Scientist: The target is a DUF3168 domain-containing protein from Brucellaceae.

Target sequence: MNGAALVLQKAILAWLQAAPLLMEKLHGQGIYDNVPPHAAFPYISFGQSQIYAWDTDSGTGEEHNLVLHIWARSNGRRQVLELMMLVEGLMEALASSQQKPDIGGYHLVNLTLQSSQTRNDDLRDGYNGQLRYRAVTEKIEGA

Starting minibinder: DTKFEEREFAFLQRQLAKNIKDFEKTLKAVQESDGGDLDDLLAELEMAGNRVTSTAKKLAAAREALIAARAQ

Predicted complex (target, then binder):
């Protein structure tokens, strides 16, 4: 298990869950790392992530490629776009903090949206928004 | 060694170029719209513009970090 990946995901989850407007539009706690059976739309879930070593002369770091999925009912394109705008703004605020976030023994060095897309999903009878992020974390070293 | 700063700068240059292309594509979609989806397309254009601005700021910061790293 990669400690930086778990800590980053937990930090992102906590950050998003702390946003009142987002949680209002998700009917409370609709952000999942493991989507429960019968989860009601709309909700947000973490998708597949990939982690690569990102070592420097001064320390140990990791590059993360992570995905957020936003789900709504099949005719919910507007709802997905609105939720994507909210999520993107929140992720940008996290990335732009003048105080570097301390995420359980790691610094979040960078967090950048790489791509977004939307699609219908006939199998789930839903509409999906996908936000793909690149993050870099660096282990905090004791002084 | 400046490998970290060089990789970050290069990544952000590519990302900014992509974001600008995406903005232009979305702007064209707005211009060609017959009005049916215009509100949604304008929201997408706003998101695309925000991404350009955000990435440009990150690129400027990455440039400063690279200059500082090379001075060591």

Every structure and every gain, loss or neutral effect here is computed rather than measured.

In the first trial, what does the binder replacement K58L do?

Colleague: Predicted binding is much weaker. In helix 2, K58 forms a salt bridge with target E92 and a hydrogen bond to the target L111 backbone. Leucine's side chain can make neither, which may be why no reliable binding pose emerges.

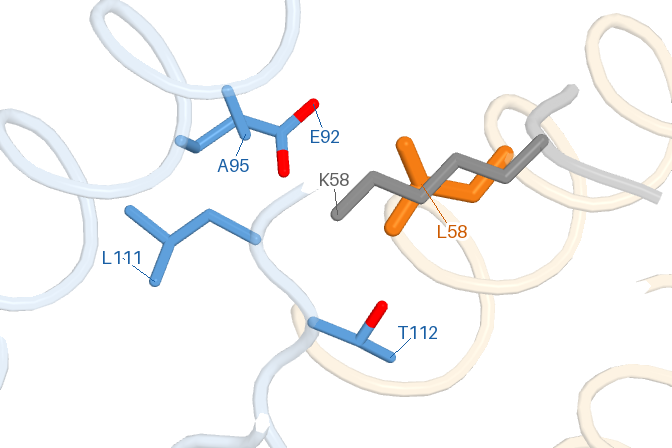
K58L near target E92 and L111, with the old side chain gray, the new one orange and target residues blue. Here and below, any dashes link polar atoms that lie close in one sampled model; only those that persist from model to model count as bonds in the text.

Scientist: What about R51N, on the same helix?

Colleague: The predicted effect is strongly negative. R51 pairs with target E88, lies against target L113 and hydrogen-bonds to target S116. The variant's placement is uncertain, but asparagine probably lacks the necessary reach and charge.

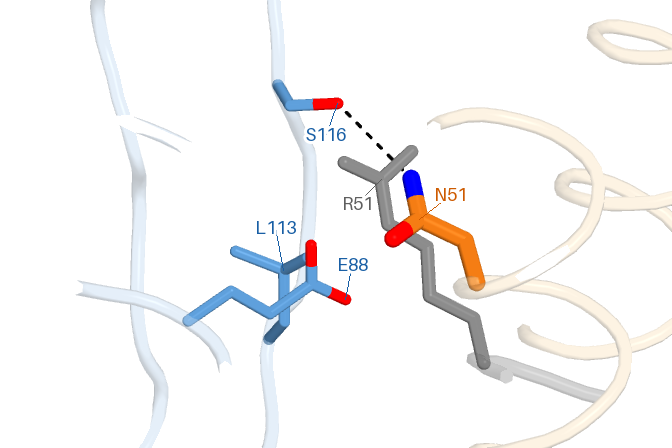
R51N beside target E88, L113 and S116.

Scientist: And D1R, at the binder's tip?

Colleague: Predicted binding is improved. D1 sits near another negative charge, target D57, whereas R1 makes a backbone hydrogen bond with that residue. Relief of repulsion is a likely reason. This design becomes the reference, on which trials are built and against which they are compared.

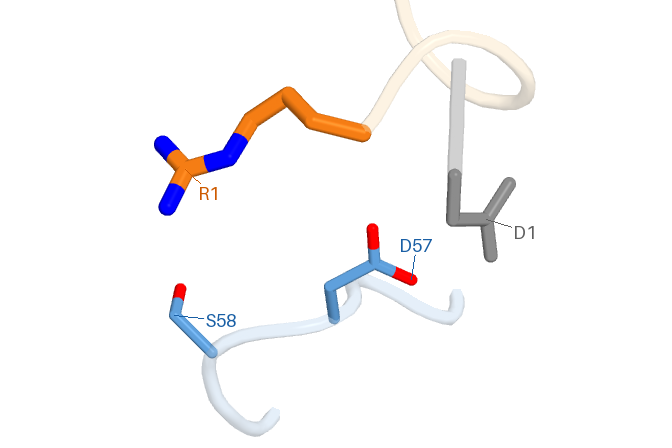
D1R near target D57 and S58, with the old binder overlaid on the new pose.

Scientist: How do K18M and D39G fare together?

Colleague: They underperform badly in silico. Helix 1 loses K18's hydrogen bond to the target Q114 backbone and R7's to the target D55 backbone. D39's faint contact with target R78 also goes, and glycine may loosen helix 2. Neither replacement can be singled out.

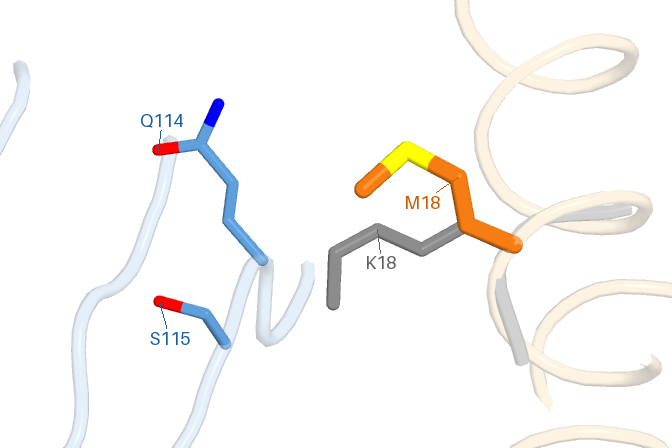
K18M beside target Q114 and S115.

Scientist: What happens with M47W plus K58N?

Colleague: Predicted binding is greatly reduced, and the complex cannot be modelled reliably. In the reference, M47 rests against target M84 and M85, while K58 bonds to target E92 and L111. Tryptophan may be too bulky or asparagine too short; this trial cannot distinguish them.

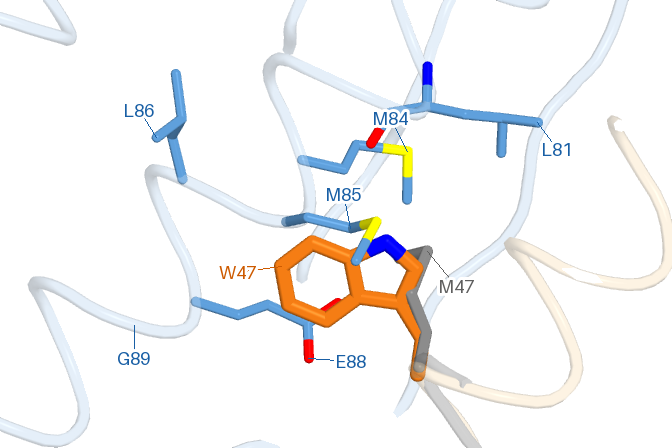
M47W near target M84 and M85, with the variant overlaid on the earlier design's pose.

Scientist: What does E8L do in helix 1?

Colleague: The modelled interaction gets much weaker. Leucine still touches target W54 and N110, but gives up glutamate's hydrogen bond to N110 and salt bridge with target R134, suggesting that this spot needs polar partners. Elsewhere, binder R1 gains a bridge to target E138, and binder E46 loses contact with target M85.

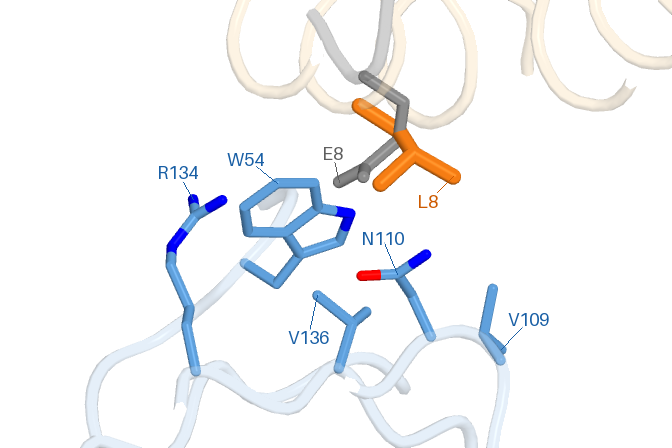
E8L among target W54, N110 and R134.

Scientist: And F4Y, one helical turn away?

Colleague: Predicted binding is essentially unchanged, so F4 stays. Both rings lie against target W54, with tyrosine trading target V109 for T56. The added hydroxyl appears to offer little.

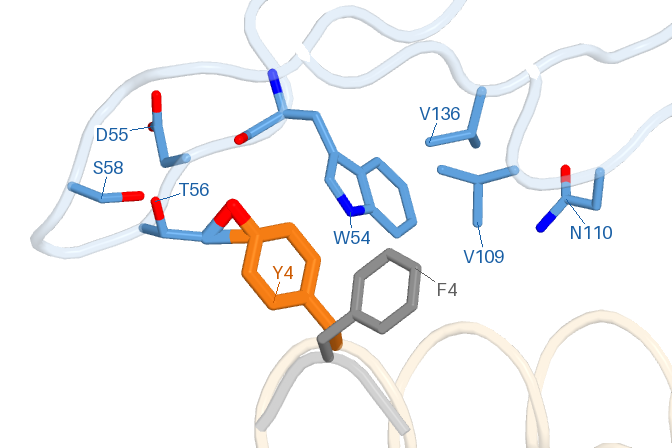
F4Y near target W54, T56 and V109.

Scientist: How does Q15K turn out?

Colleague: Predicted binding is sharply reduced. Like glutamine, lysine reaches from helix 1 to hydrogen-bond with the backbone of target L113 and Q114, and it adds packing against L113. Binder F4 and D40 lose contact with target V109 and L81, respectively, but the local contacts don't explain so large a drop.

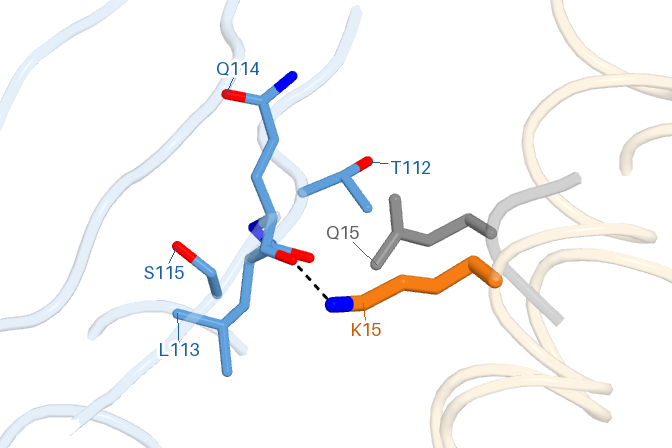
Q15K beside target L113 and Q114.

Scientist: What about E8Q with L12K?

Colleague: The predicted effect is strongly negative, with no dependable pose. Glutamine cannot reproduce E8's salt bridge to target R134. L12 only grazes target T112, and lysine there might bring positive charge too near R134. Either replacement, or both, could be responsible.

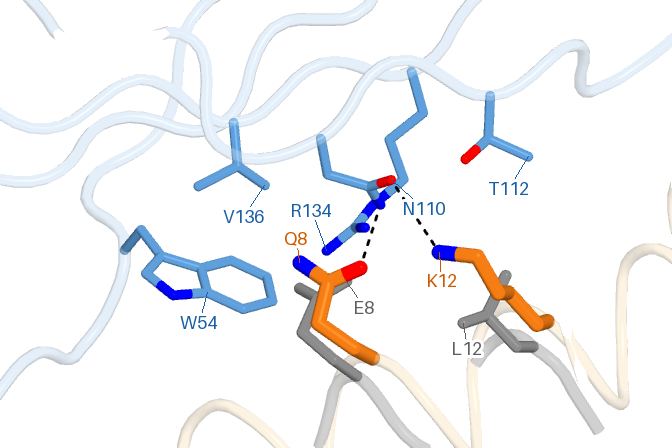
E8Q and L12K near target N110, T112 and R134.

Scientist: What does E44M do in helix 2?

Colleague: Predicted binding is stronger, and E44M joins D1R in the reference. Methionine keeps the contact with target L81 while giving up a salt bridge to target R77; binder R7 also loses its bond to the target D55 backbone. A nonpolar neighbour may suit L81 well enough to outweigh those losses.

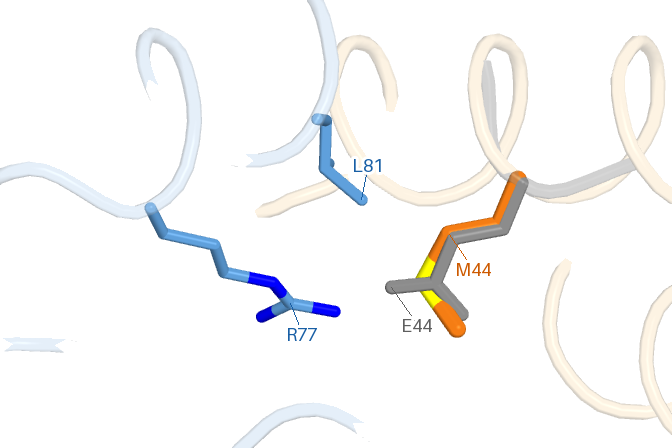
E44M beside target R77 and L81.

Scientist: And L12F?

Colleague: The predicted effect is neutral, and L12 stays. Phenylalanine makes fuller contact with target T112 than leucine does. Binder R51 gains packing against target E88 while binder D40 loses it against target R77, so small shifts may cancel.

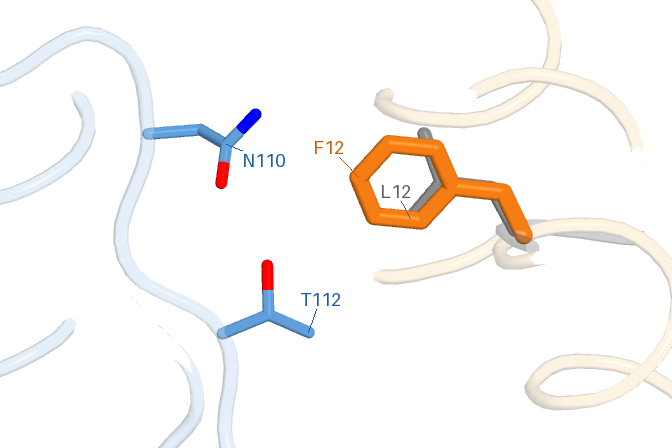
L12F near target N110 and T112.

Scientist: How does F4M compare?

Colleague: It roughly matches the reference in silico and is not kept. Methionine preserves the contact with target W54 and adds T56, while binder D37 gains a salt bridge to target R77. An aromatic ring seems unnecessary at position 4.

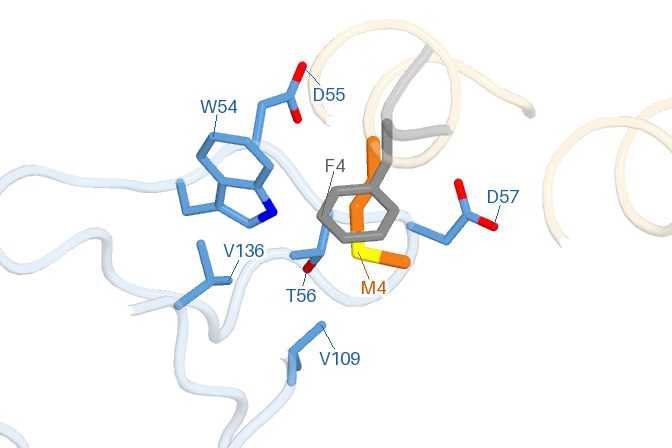
F4M beside target W54 and T56.

Scientist: What happens with L12Q?

Colleague: Predicted binding is about the same, so the reference stands. Leucine's glancing contact with target T112 becomes a hydrogen bond, which may merely replace bonds to water.

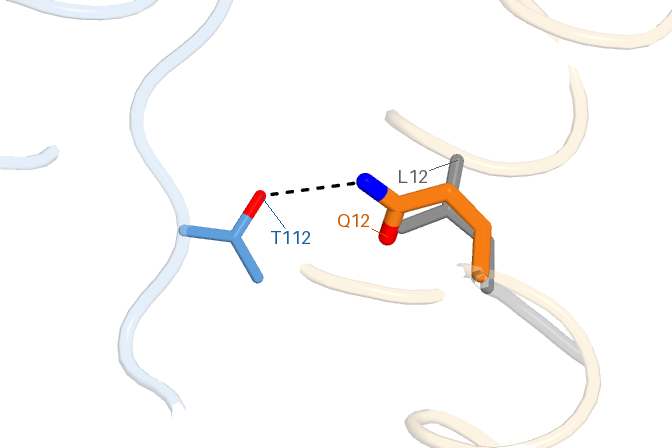
L12Q beside target T112.

Scientist: And F4I together with A43L?

Colleague: The modelled interaction gets stronger, and both enter the reference. I4 keeps the contact with target W54 and adds target E138. Where A43 only brushes target M85, L43 nestles against target R78 and L81. Binder E8 also gains contact with target V136, and binder D39 a backbone hydrogen bond with target R78. Fuller packing plausibly helps, though neither replacement is tested alone.

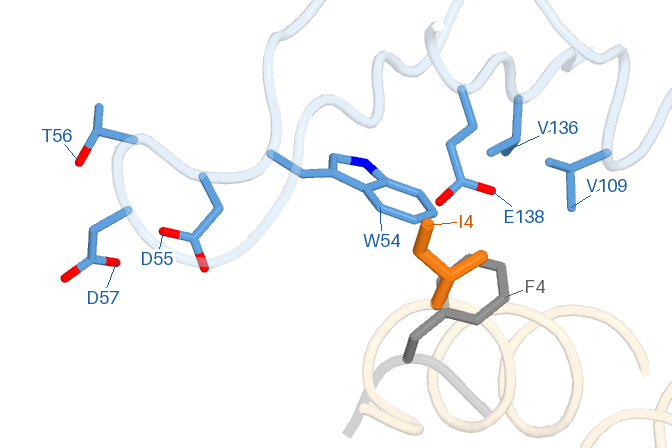
F4I near target W54, V136 and E138.

Scientist: What does D39E do?

Colleague: Predicted binding is essentially unchanged, and D39 stays. The backbone hydrogen bond with target R78 survives the longer side chain. Binder K18 loses its bond to the target Q114 backbone, suggesting that this bond is dispensable.

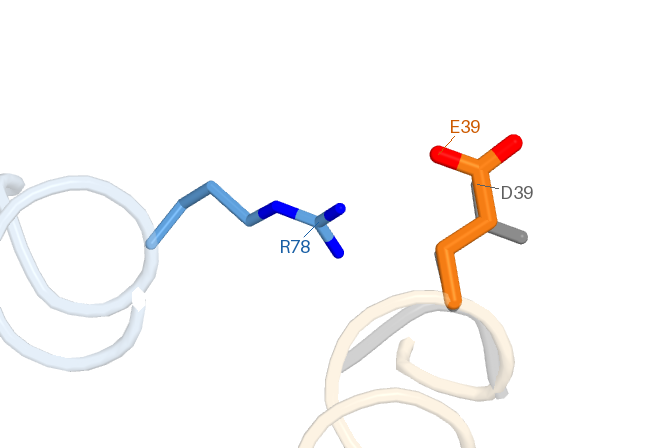
D39E beside target R78.

Scientist: How about S54A, further along helix 2?

Colleague: The predicted effect is neutral, so serine remains. Its hydrogen bond to target E92 gives way to simple packing, implying that the hydroxyl contributes little.

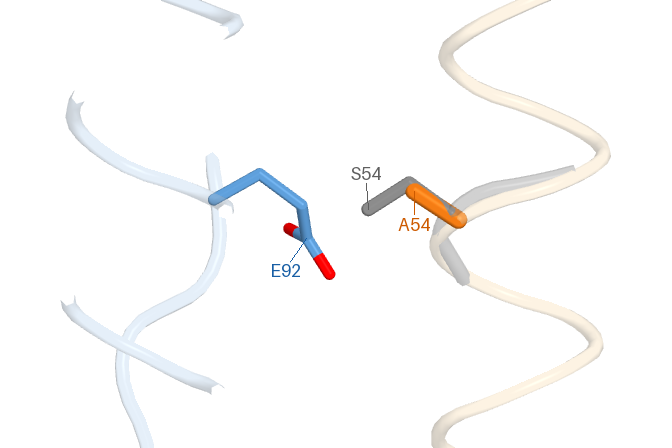
S54A beside target E92.

Scientist: What comes of K3R with K58Q?

Colleague: The pair performs about as well as the reference in silico and is not adopted. R3 turns a marginal contact with target D55 into a salt bridge. Q58 loses the bridge to target E92 but hydrogen-bonds to target T112 and the L111 backbone, while binder M47 gains contact with target L81. A long polar side chain may suffice at 58, unless R3 masks a loss.

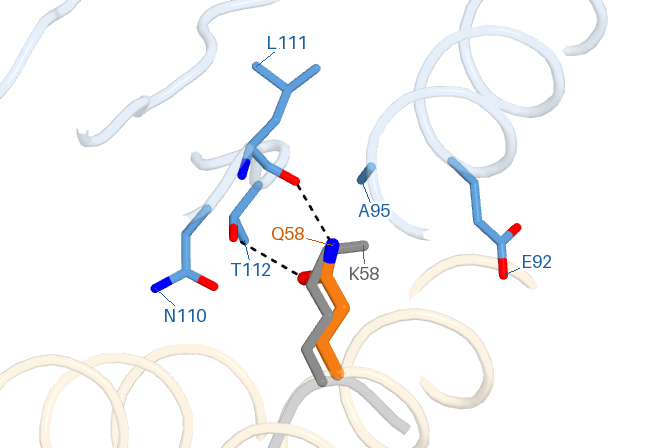
K58Q among target E92, L111 and T112.

Scientist: And L12H?

Colleague: Predicted binding is effectively unchanged, so L12 stays. Histidine packs against and hydrogen-bonds to target T112, which leucine only skims. That may be offset as binder I4 loses contact with target E138 and binder K18 its bond to target Q114.

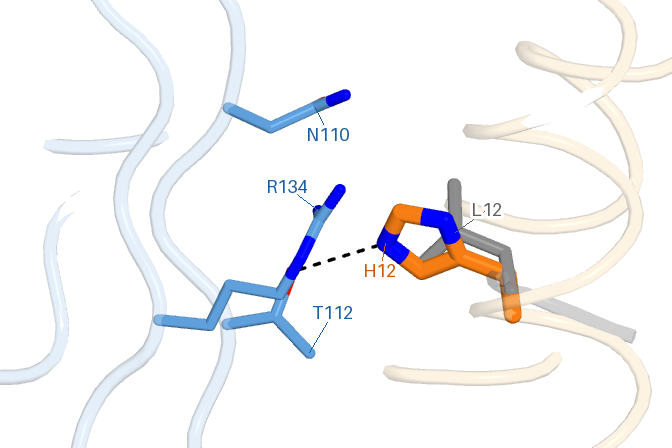
L12H near target N110, T112 and R134.

Scientist: Which design is best overall?

Colleague: The one carrying D1R, F4I, A43L and E44M. Its predicted binding is much stronger than the starting design's, and its interface is modelled with confidence.

Final sequence: RTKIEEREFAFLQRQLAKNIKDFEKTLKAVQESDGGDLDDLLLMLEMAGNRVTSTAKKLAAAREALIAARAQ

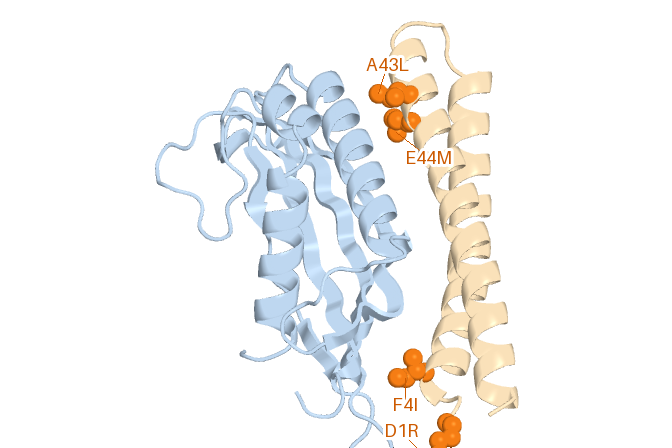
The final complex, with the target pale blue, the binder pale orange and side chains that differ from the start as orange spheres.

Scientist: So what does this target want from a binder?

Colleague: On helix 1, the predictions favor a hydrophobic side chain at position 4 against target W54, glutamate at 8 for target N110 and R134, and glutamine at 15 along the target Q114 backbone. Binder F11 covers target T112, Q114 and R134, though it is never varied.

On helix 2, they favor nonpolar side chains at 43, 44 and 47 over target L81, M84 and M85, with the clearest evidence for 44. Binder D40, also never varied, pairs with target R77 and R78. Arginine suits 51, opposite target E88, and lysine or possibly glutamine suits 58, near target E92 and L111.

The predictions argue against an acid at position 1 beside target D57, leucine at 8 or 58, lysine at 15 and asparagine at 51. The pairs K18M/D39G, M47W/K58N and E8Q/L12K are also disfavored, while extra contact between position 12 and target T112 brings no predicted gain.